Interviewer: A loop tryptophan stands out on this target, a SnoaL-like domain-containing protein from Intrasporangium.

The target sequence is: MLADWVWRRQVAKVHAAFEALDADRLVQFWPDDVVVEFQPGTPMAGEWRGRAEVTALFRALFAQNVSLRATLHHVAVQRPWSPTGTCTALVEWSAVERGRDGHTLDVRLVSVAELRHWKTVRTRDFFFDVPGVAAHFATVDLPPRQATAPATPTAA

The starting minibinder is: MSLEDEIKELLEKLFKKVDKVQEEDDDDESFTKLQSKALKAASELSSSDPEERKKGLETLKEIINS

A model of the two together, with the target as the first chain:
Amino acid sequence: MLADWVWRRQVAKVHAAFEALDADRLVQFWPDDVVVEFQPGTPMAGEWRGRAEVTALFRALFAQNVSLRATLHHVAVQRPWSPTGTCTALVEWSAVERGRDGHTLDVRLVSVAELRHWKTVRTRDFFFDVPGVAAHFATVDLPPRQATAPATPTAA
Amino acid sequence: MSLEDEIKELLEKLFKKVDKVQEEDDDDESFTKLQSKALKAASELSSSDPEERKKGLETLKEIINS
């Protein structure tokens, strides 16, 4: 199906930044107020707010790896086109990450991405192997994050 | 080469052009409009209605030739 092929191409660009271990490339088009959220039970659990915080996070996580190989399994997009670029994508993929300490992580995950203007405004990652993720990143010194409430009331 | 394969080649050219706009101009409005138009064309080309497929092909050609 042509729509599926198009969306797999778009996701492949994101996965290429992961495979390059290039945090700046990953976030280069993300808005300043992007939010990244990770599943509980991982060292990076919870919300990371703003492009500066998110970039620092990915630099720290990528620095643990000597390589990362991404495999895309499925893409489901709630609204695959819109005039404003507003949609939600569910991406099932796997990452094989070889750490600098010789630890190898082979994890399947689902990333839920919210887009506006075709740019990532929020991601939420769910891992099939939480203990494996925790072990792979156990020694990583995570950057600071702001002490901000997880939900902020929206003004109309 | 099938018709579907030919359309995929045109779509690849289209999205390479969209990618260049995003990378070179850093203009959110231009990128958003072009990407929305490109994705709409892909949706029209996937339609069971021959008239929708014609619209999608016309839009695809316009973007590639612009």
């Amino acid at each position: 199906m042509l729509a599926d092929w198009v969306w797999r191409r778009q996701v492949a660009k994101v996965h290429a930044a992961f495979e390059a271990l290039d945090a700046d490339r990953l976030v280069q088009f993300w808005p300043d107020d992007v939010v990244v959220e990770f599943q509980p039970g991982t060292p990076m659990a919870g919300e990371w707010r703003g492009r500066a915080e998110v970039t620092a996070l990915f630099r720290a996580l990528f620095a643990q790896n000597v390589s990362l190989r991404a495999t895309l399994h499925h893409v489901a997009v709630q609204r695959p086109w819109s005039p404003t670029g507003t949609c939600t994508a569910l991406v099932e993929w796997s990452a094989v990450e070889r750490g600098r300490d010789g630890h190898t992580l082979d994890v399947r995950l689902v990333s839920v991405a919210e887009l506006r203007h075709w740019k990532t405004v929020r991601t939420r990652d769910f891992f099939f192997d939480v203990p494996g993720v925790a072990a792979h990143f156990a020694t990583v010194d995570l950057p600071p994050r702001q002490a901000t409430a997880p939900a902020t009331p929206t003004a109309a | 080469m099938s018709l579907e394969d030919e359309i995929k080649e045109l779509l690849e050219k289209l999205f390479k052009k969209v990618d260049k706009v995003q990378e070179e101009d850093d203009d959110d409005e231009s990128f958003t409009k072009l990407q929305s138009k490109a994705l709409k064309a892909a949706s029209e080309l996937s339609s069971s209605d021959p008239e929708e497929r014609k619209k999608g092909l016309e839009t695809l050609k316009e973007i590639i030739n612009s």

What meets that tryptophan?

Designer: The binder's second helix approaches it, target Trp118, along with nearby Trp81. The first helix lies along target Leu2, Trp5, Val6, Arg9 and Lys13. All structures and binding outcomes here come from computation, not measurement.

Interviewer: Each candidate alters the binder, starting from the running best. What about Leu11 to Thr with Phe15 to Val?

Designer: Predicted binding is much weaker, with no reliable pose. These first-helix residues cover target Trp5 and Val6, and smaller side chains probably leave gaps.

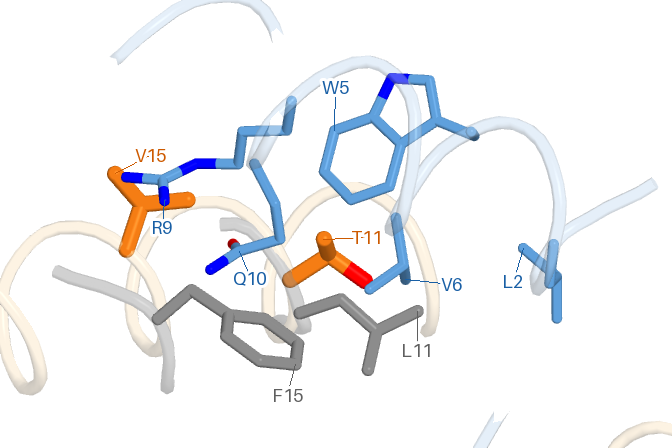
Leu11 to Thr and Phe15 to Val, overlaid on the earlier pose near target Trp5 and Val6, with old side chains gray, new ones orange and target residues blue. Dashes in these pictures mark polar contacts in a single prediction; a bond that most other predictions lack is treated as absent in the text.

Interviewer: Leu11 to Trp with Ser36 to Phe?

Designer: Computed binding drops sharply, and the placement is uncertain. Phenylalanine cannot make Ser36's hydrogen bonds to target Trp118 and the Ser82 and Pro83 backbone, and tryptophan may crowd target Trp5.

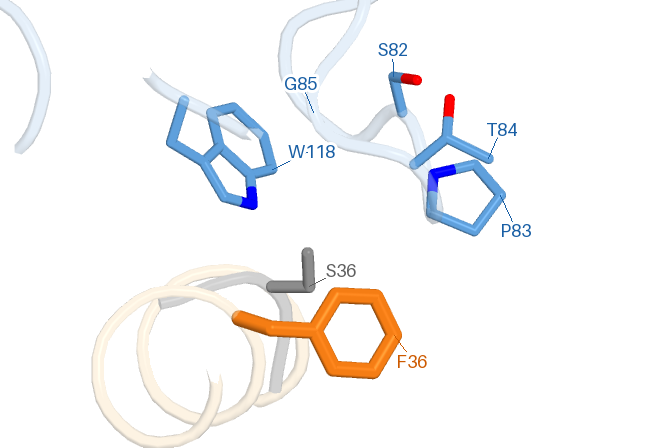
Ser36 to Phe near target Ser82, Pro83 and Trp118.

Interviewer: Phe15 to Glu with Asp28 to Tyr?

Designer: It comes out far behind in the prediction, without a dependable pose. Glutamate brings charge where Phe15 meets nonpolar target Val6, and tyrosine cannot keep Asp28's salt bridge to target Lys119.

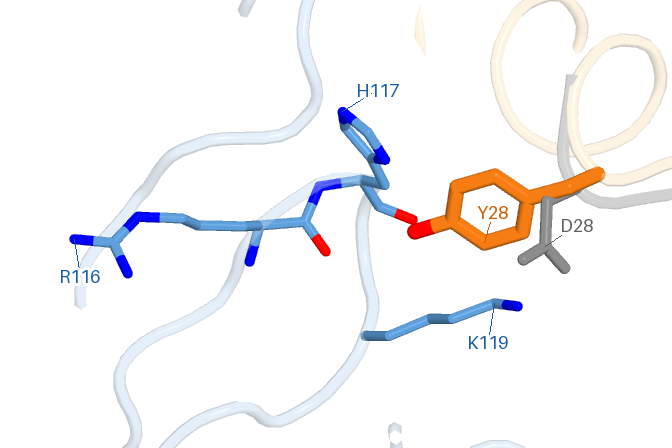
Asp28 to Tyr, overlaid on the earlier pose near target Lys119.

Interviewer: Glu12 to Ala with Phe31 to Tyr?

Designer: Predicted affinity is far lower, and the pose is unresolved. Alanine forfeits the salt bridge to target Arg9, while tyrosine adds a hydroxyl to the ring beside target Trp118. Either could matter.

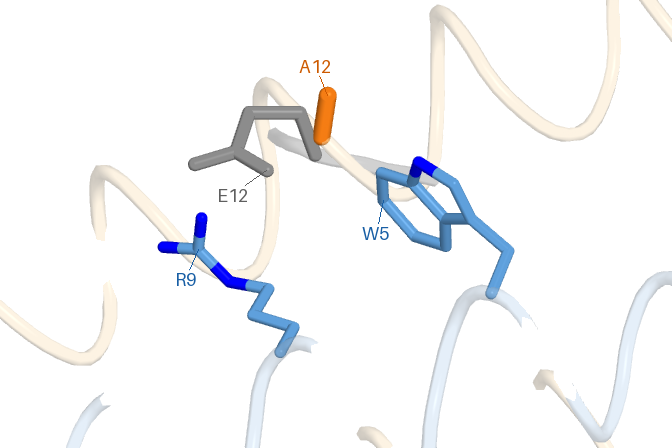
Glu12 to Ala near target Trp5 and Arg9.

Interviewer: Phe15 to Val, now with Leu45 to Arg?

Designer: The pair is predicted to be very harmful, leaving no trustworthy pose. Leu45 only grazes target Leu2, so I suspect the lost ring over target Val6, though Phe15 never changes alone.

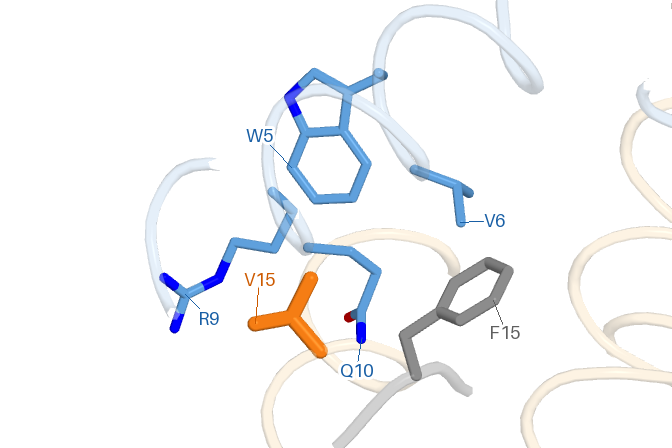
Phe15 to Val near target Val6 and Arg9.

Interviewer: Gln22 to Ile with Phe31 to Gln?

Designer: Computed binding goes down, and the new contacts are uncertain. Gln22 rests against target Phe29 and Phe31 against target Trp118, where glutamine may be a poor substitute for a ring.

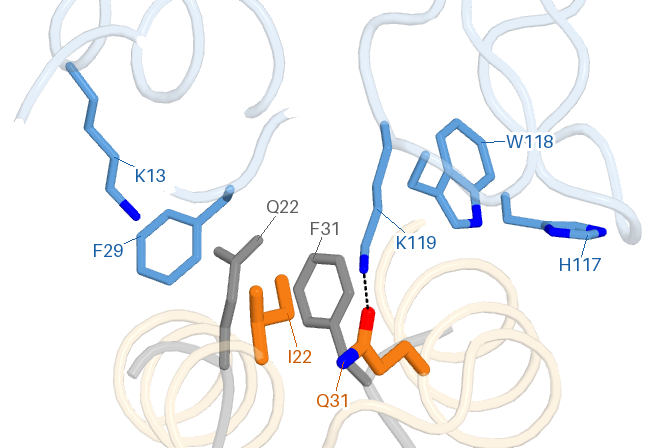
Gln22 to Ile and Phe31 to Gln near target Phe29 and Trp118.

Interviewer: Lys16 to Gln with Gln22 to Trp?

Designer: Predicted binding is far weaker, with no settled placement. Lys16 hardly reaches target Arg9, so the likelier problem is tryptophan's bulk beside target Phe29.

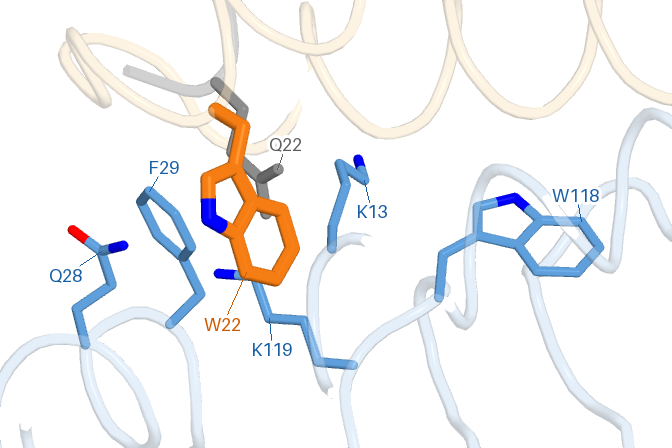
Gln22 to Trp, overlaid on the earlier pose near target Phe29.

Interviewer: Leu39 to Met alone?

Designer: Predicted binding is much stronger, making this the running best. In the second helix, methionine keeps leucine's contacts with target Trp7, Trp81 and Trp118 and also reaches Val6. Its longer, flexible chain probably fits this aromatic pocket better. Binder Phe31 also gains target Lys119, though Ser36 loses its bond to target Ser82.

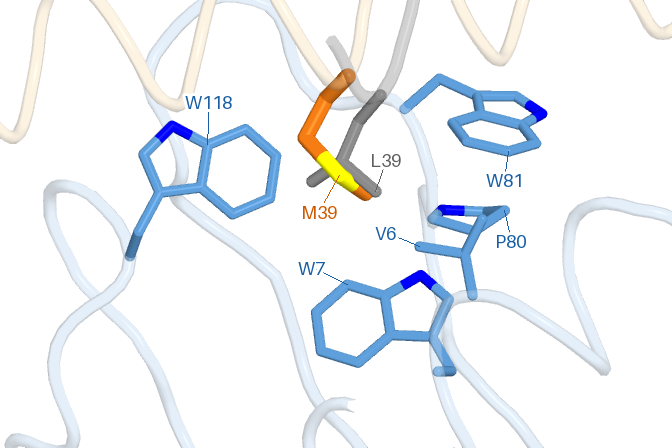
Leu39 to Met among target Val6, Trp7, Trp81 and Trp118.

Interviewer: Asp19 to Gln?

Designer: Predicted affinity is lower. Aspartate forms salt bridges with target Arg9 and Lys13, whereas neutral glutamine offers just a hydrogen bond to Lys13. The negative charge appears to matter.

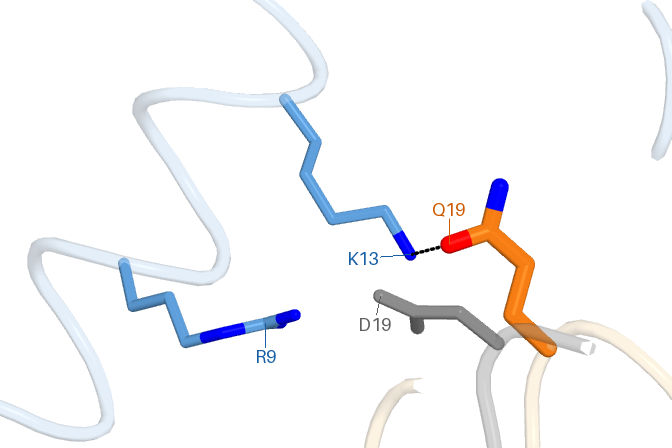
Asp19 to Gln near target Arg9 and Lys13.

Interviewer: Lys8 to Leu with Ser46 to Tyr?

Designer: This comes out behind in the prediction. The positions still touch target Trp5 and Leu2 respectively, but binder Ile7 loses Leu2 and Glu12 sits less closely against target Arg9. Tyrosine may crowd that end.

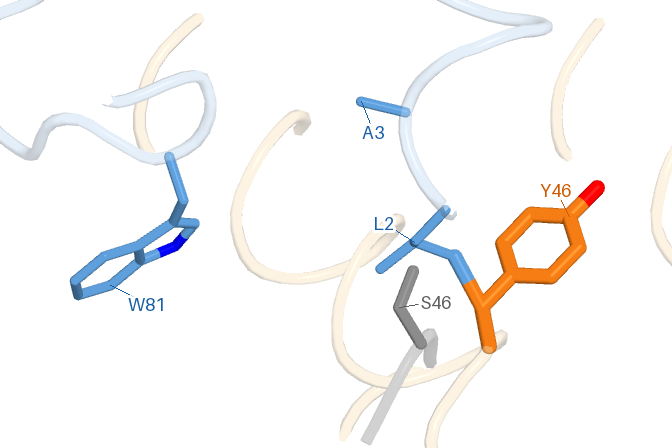
Ser46 to Tyr near target Leu2 and Trp81.

Interviewer: Gln22 to Arg with Met39 to Ile?

Designer: Computed binding falls steeply. Arginine keeps the contact with target Phe29, but isoleucine loses target Val6 and Trp7. Its short, branched chain seems unable to span the pocket.

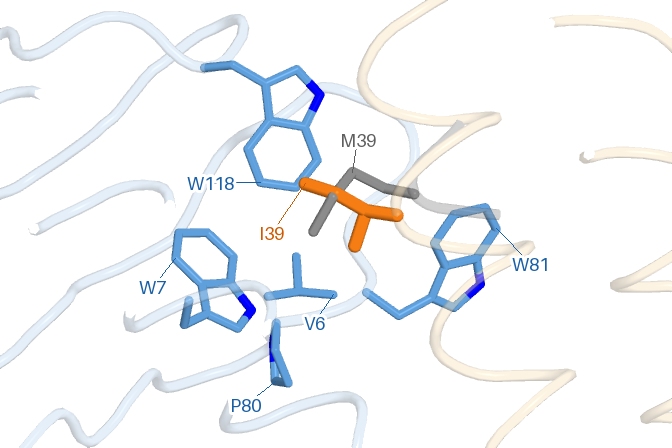
Met39 to Ile among target Val6, Trp7, Trp81 and Trp118.

Interviewer: Lys8 to Leu, this time with Thr32 to Ile?

Designer: The pair is predicted to be helpful and joins Met39 in the running best. The partners remain target Trp5 and His117, so greasier side chains may simply suit those rings. Neither replacement earns separate credit.

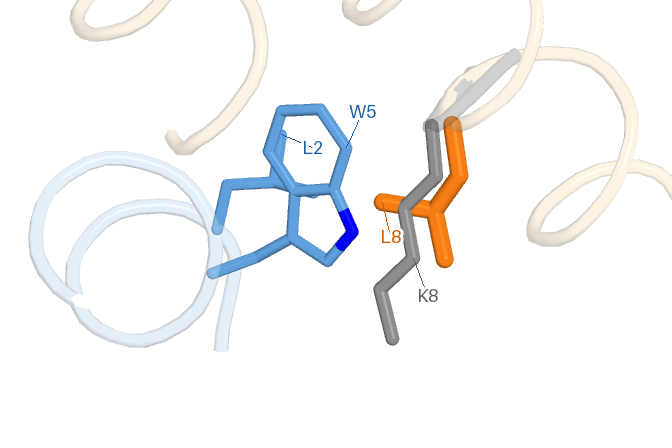
Lys8 to Leu near target Leu2 and Trp5.

Interviewer: Ala42 to Gly with Ser43 to Val?

Designer: Predicted affinity is much lower. Valine keeps serine's contact with target Trp81, but glycine gives up alanine's and only brushes target Leu2. Both replacements may also destabilize the helix.

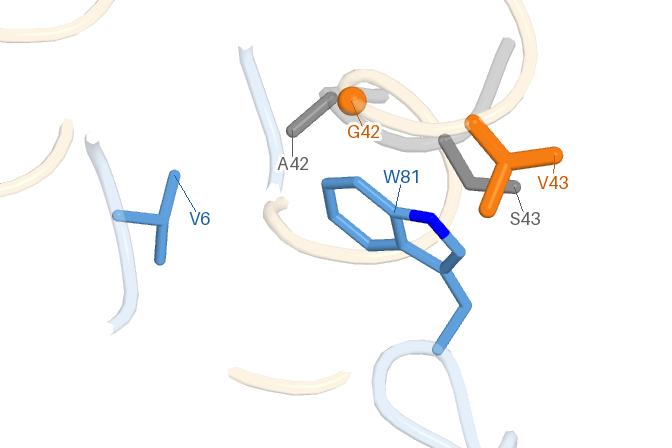
Ala42 to Gly and Ser43 to Val near target Val6 and Trp81.

Interviewer: Glu23 to Val with Gln35 to Ile?

Designer: Predicted binding is weaker. Position 23 stays marginal to target Phe29, and position 35 still meets target Trp118. However, binder Ile7 loses target Leu2 and Phe31 loses target Lys119, suggesting a shifted fit.

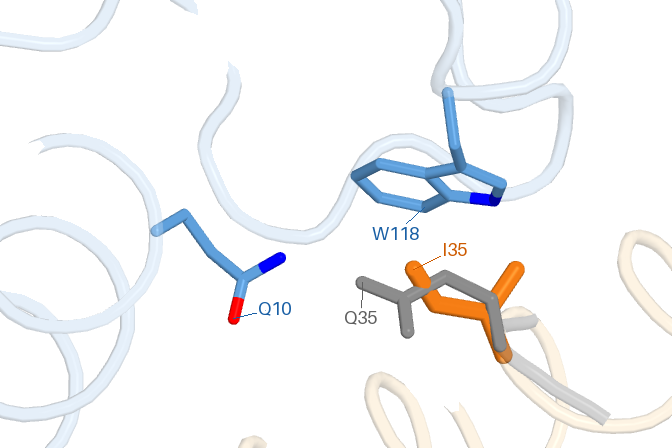
Gln35 to Ile near target Gln10 and Trp118.

Interviewer: Glu12 to Asp with Ser46 to Gln?

Designer: Computed binding goes down. Glutamine adds hydrogen bonds to the backbone of target Leu2 and Ala3. The shorter aspartate keeps the salt bridge to target Arg9 but no longer lies along its side chain, which may outweigh that gain.

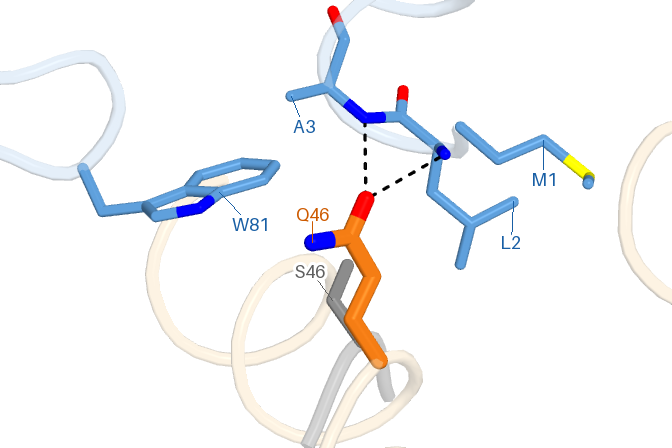
Ser46 to Gln near target Leu2 and Ala3.

Interviewer: Gln22 to Arg with Ile32 to Glu?

Designer: Predicted affinity is about the same, so the running best stays. Contacts with target Phe29 and His117 persist. Arginine's apparent tolerance here points to Met39 to Ile as the earlier problem, and position 32 may not need to be nonpolar.

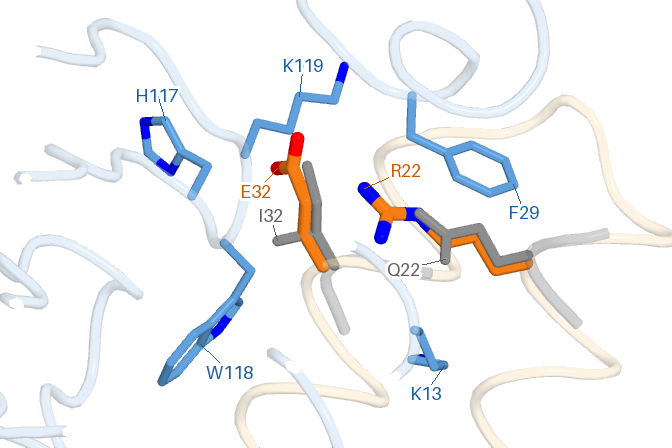
Gln22 to Arg and Ile32 to Glu near target Phe29 and His117.

Interviewer: Lys16 to Asp?

Designer: It is predicted to be harmless, without gain, and is not kept. A faint contact with target Arg9 becomes a salt bridge, perhaps redundant because binder Glu12 and Asp19 already pair with that arginine.

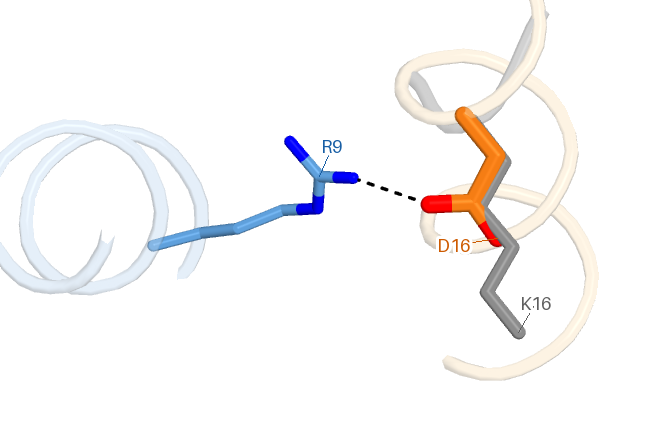
Lys16 to Asp near target Arg9.

Interviewer: Glu4 to Met with Phe31 to Trp?

Designer: This comes out ahead in the prediction, and both enter the running best. Tryptophan offers a broader ring to the same partners, target Trp118 and Lys119. Methionine skims target Leu2, where glutamate had no lasting contact. The ring is the likelier contributor, but is not isolated.

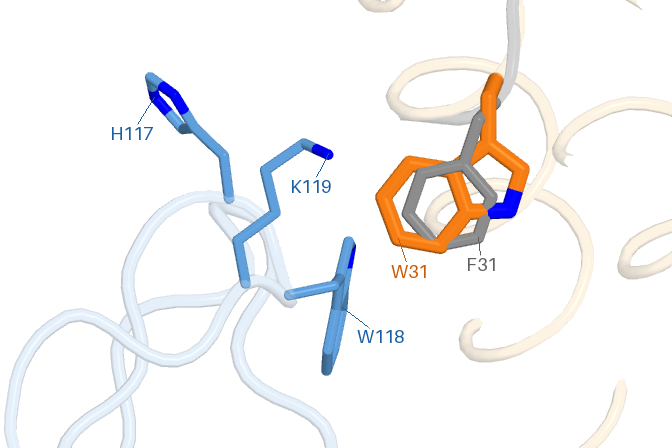
Phe31 to Trp near target Trp118 and Lys119.

Interviewer: Ile32 to His with Gln35 to Leu?

Designer: Predicted binding is much weaker. Histidine adds a backbone hydrogen bond to target His117 and contact with Lys119, while leucine still meets target Trp118. These contacts do not explain the decline, though both candidates replacing Gln35 fall behind.

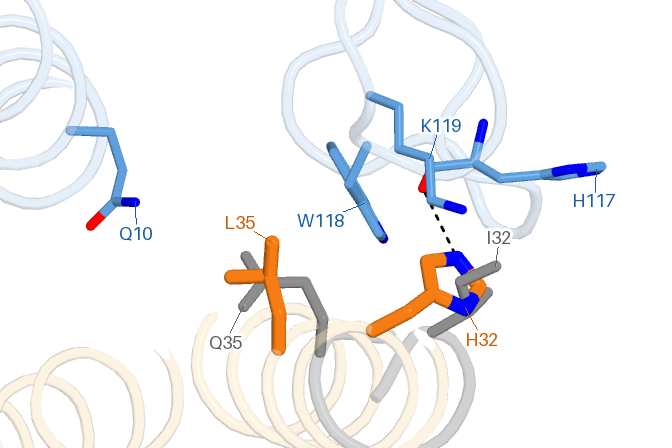
Ile32 to His and Gln35 to Leu near target His117, Trp118 and Lys119.

Interviewer: Which design is best overall?

Designer: The one carrying Met4, Leu8, Trp31, Ile32 and Met39. Its predicted binding is much stronger than the start's, with a confidently modelled interface.

Its sequence is: MSLMDEILELLEKLFKKVDKVQEEDDDDESWIKLQSKAMKAASELSSSDPEERKKGLETLKEIINS

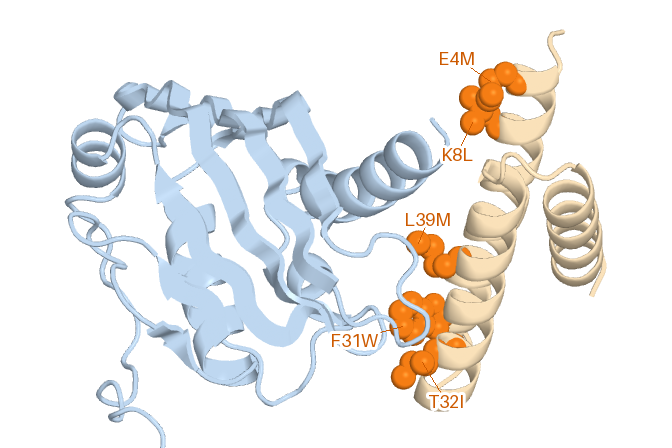
The final complex, with the target pale blue, the binder pale orange and side chains differing from the start as orange spheres.

Interviewer: What does this target want from a binder?

Designer: Most clearly, the predictions favor flexible methionine at binder position 39, among target Val6, Trp7, Trp81 and Trp118, and a negative charge at 19, facing target Arg9 and Lys13.

Paired replacements give softer evidence. They favor nonpolar Leu8, Leu11 and Phe15 over target Trp5 and Val6, Glu12 and Asp28 opposite target Arg9 and Lys119, and Trp31, Gln35 and Ser36 around target Trp118, with Ala42 against target Trp81.

The predictions argue against shrinking binder position 15, isoleucine at 39, glycine at 42, and large rings at 22, 36 or 46. Extra hydrogen bonds or salt bridges do not by themselves ensure higher predicted affinity.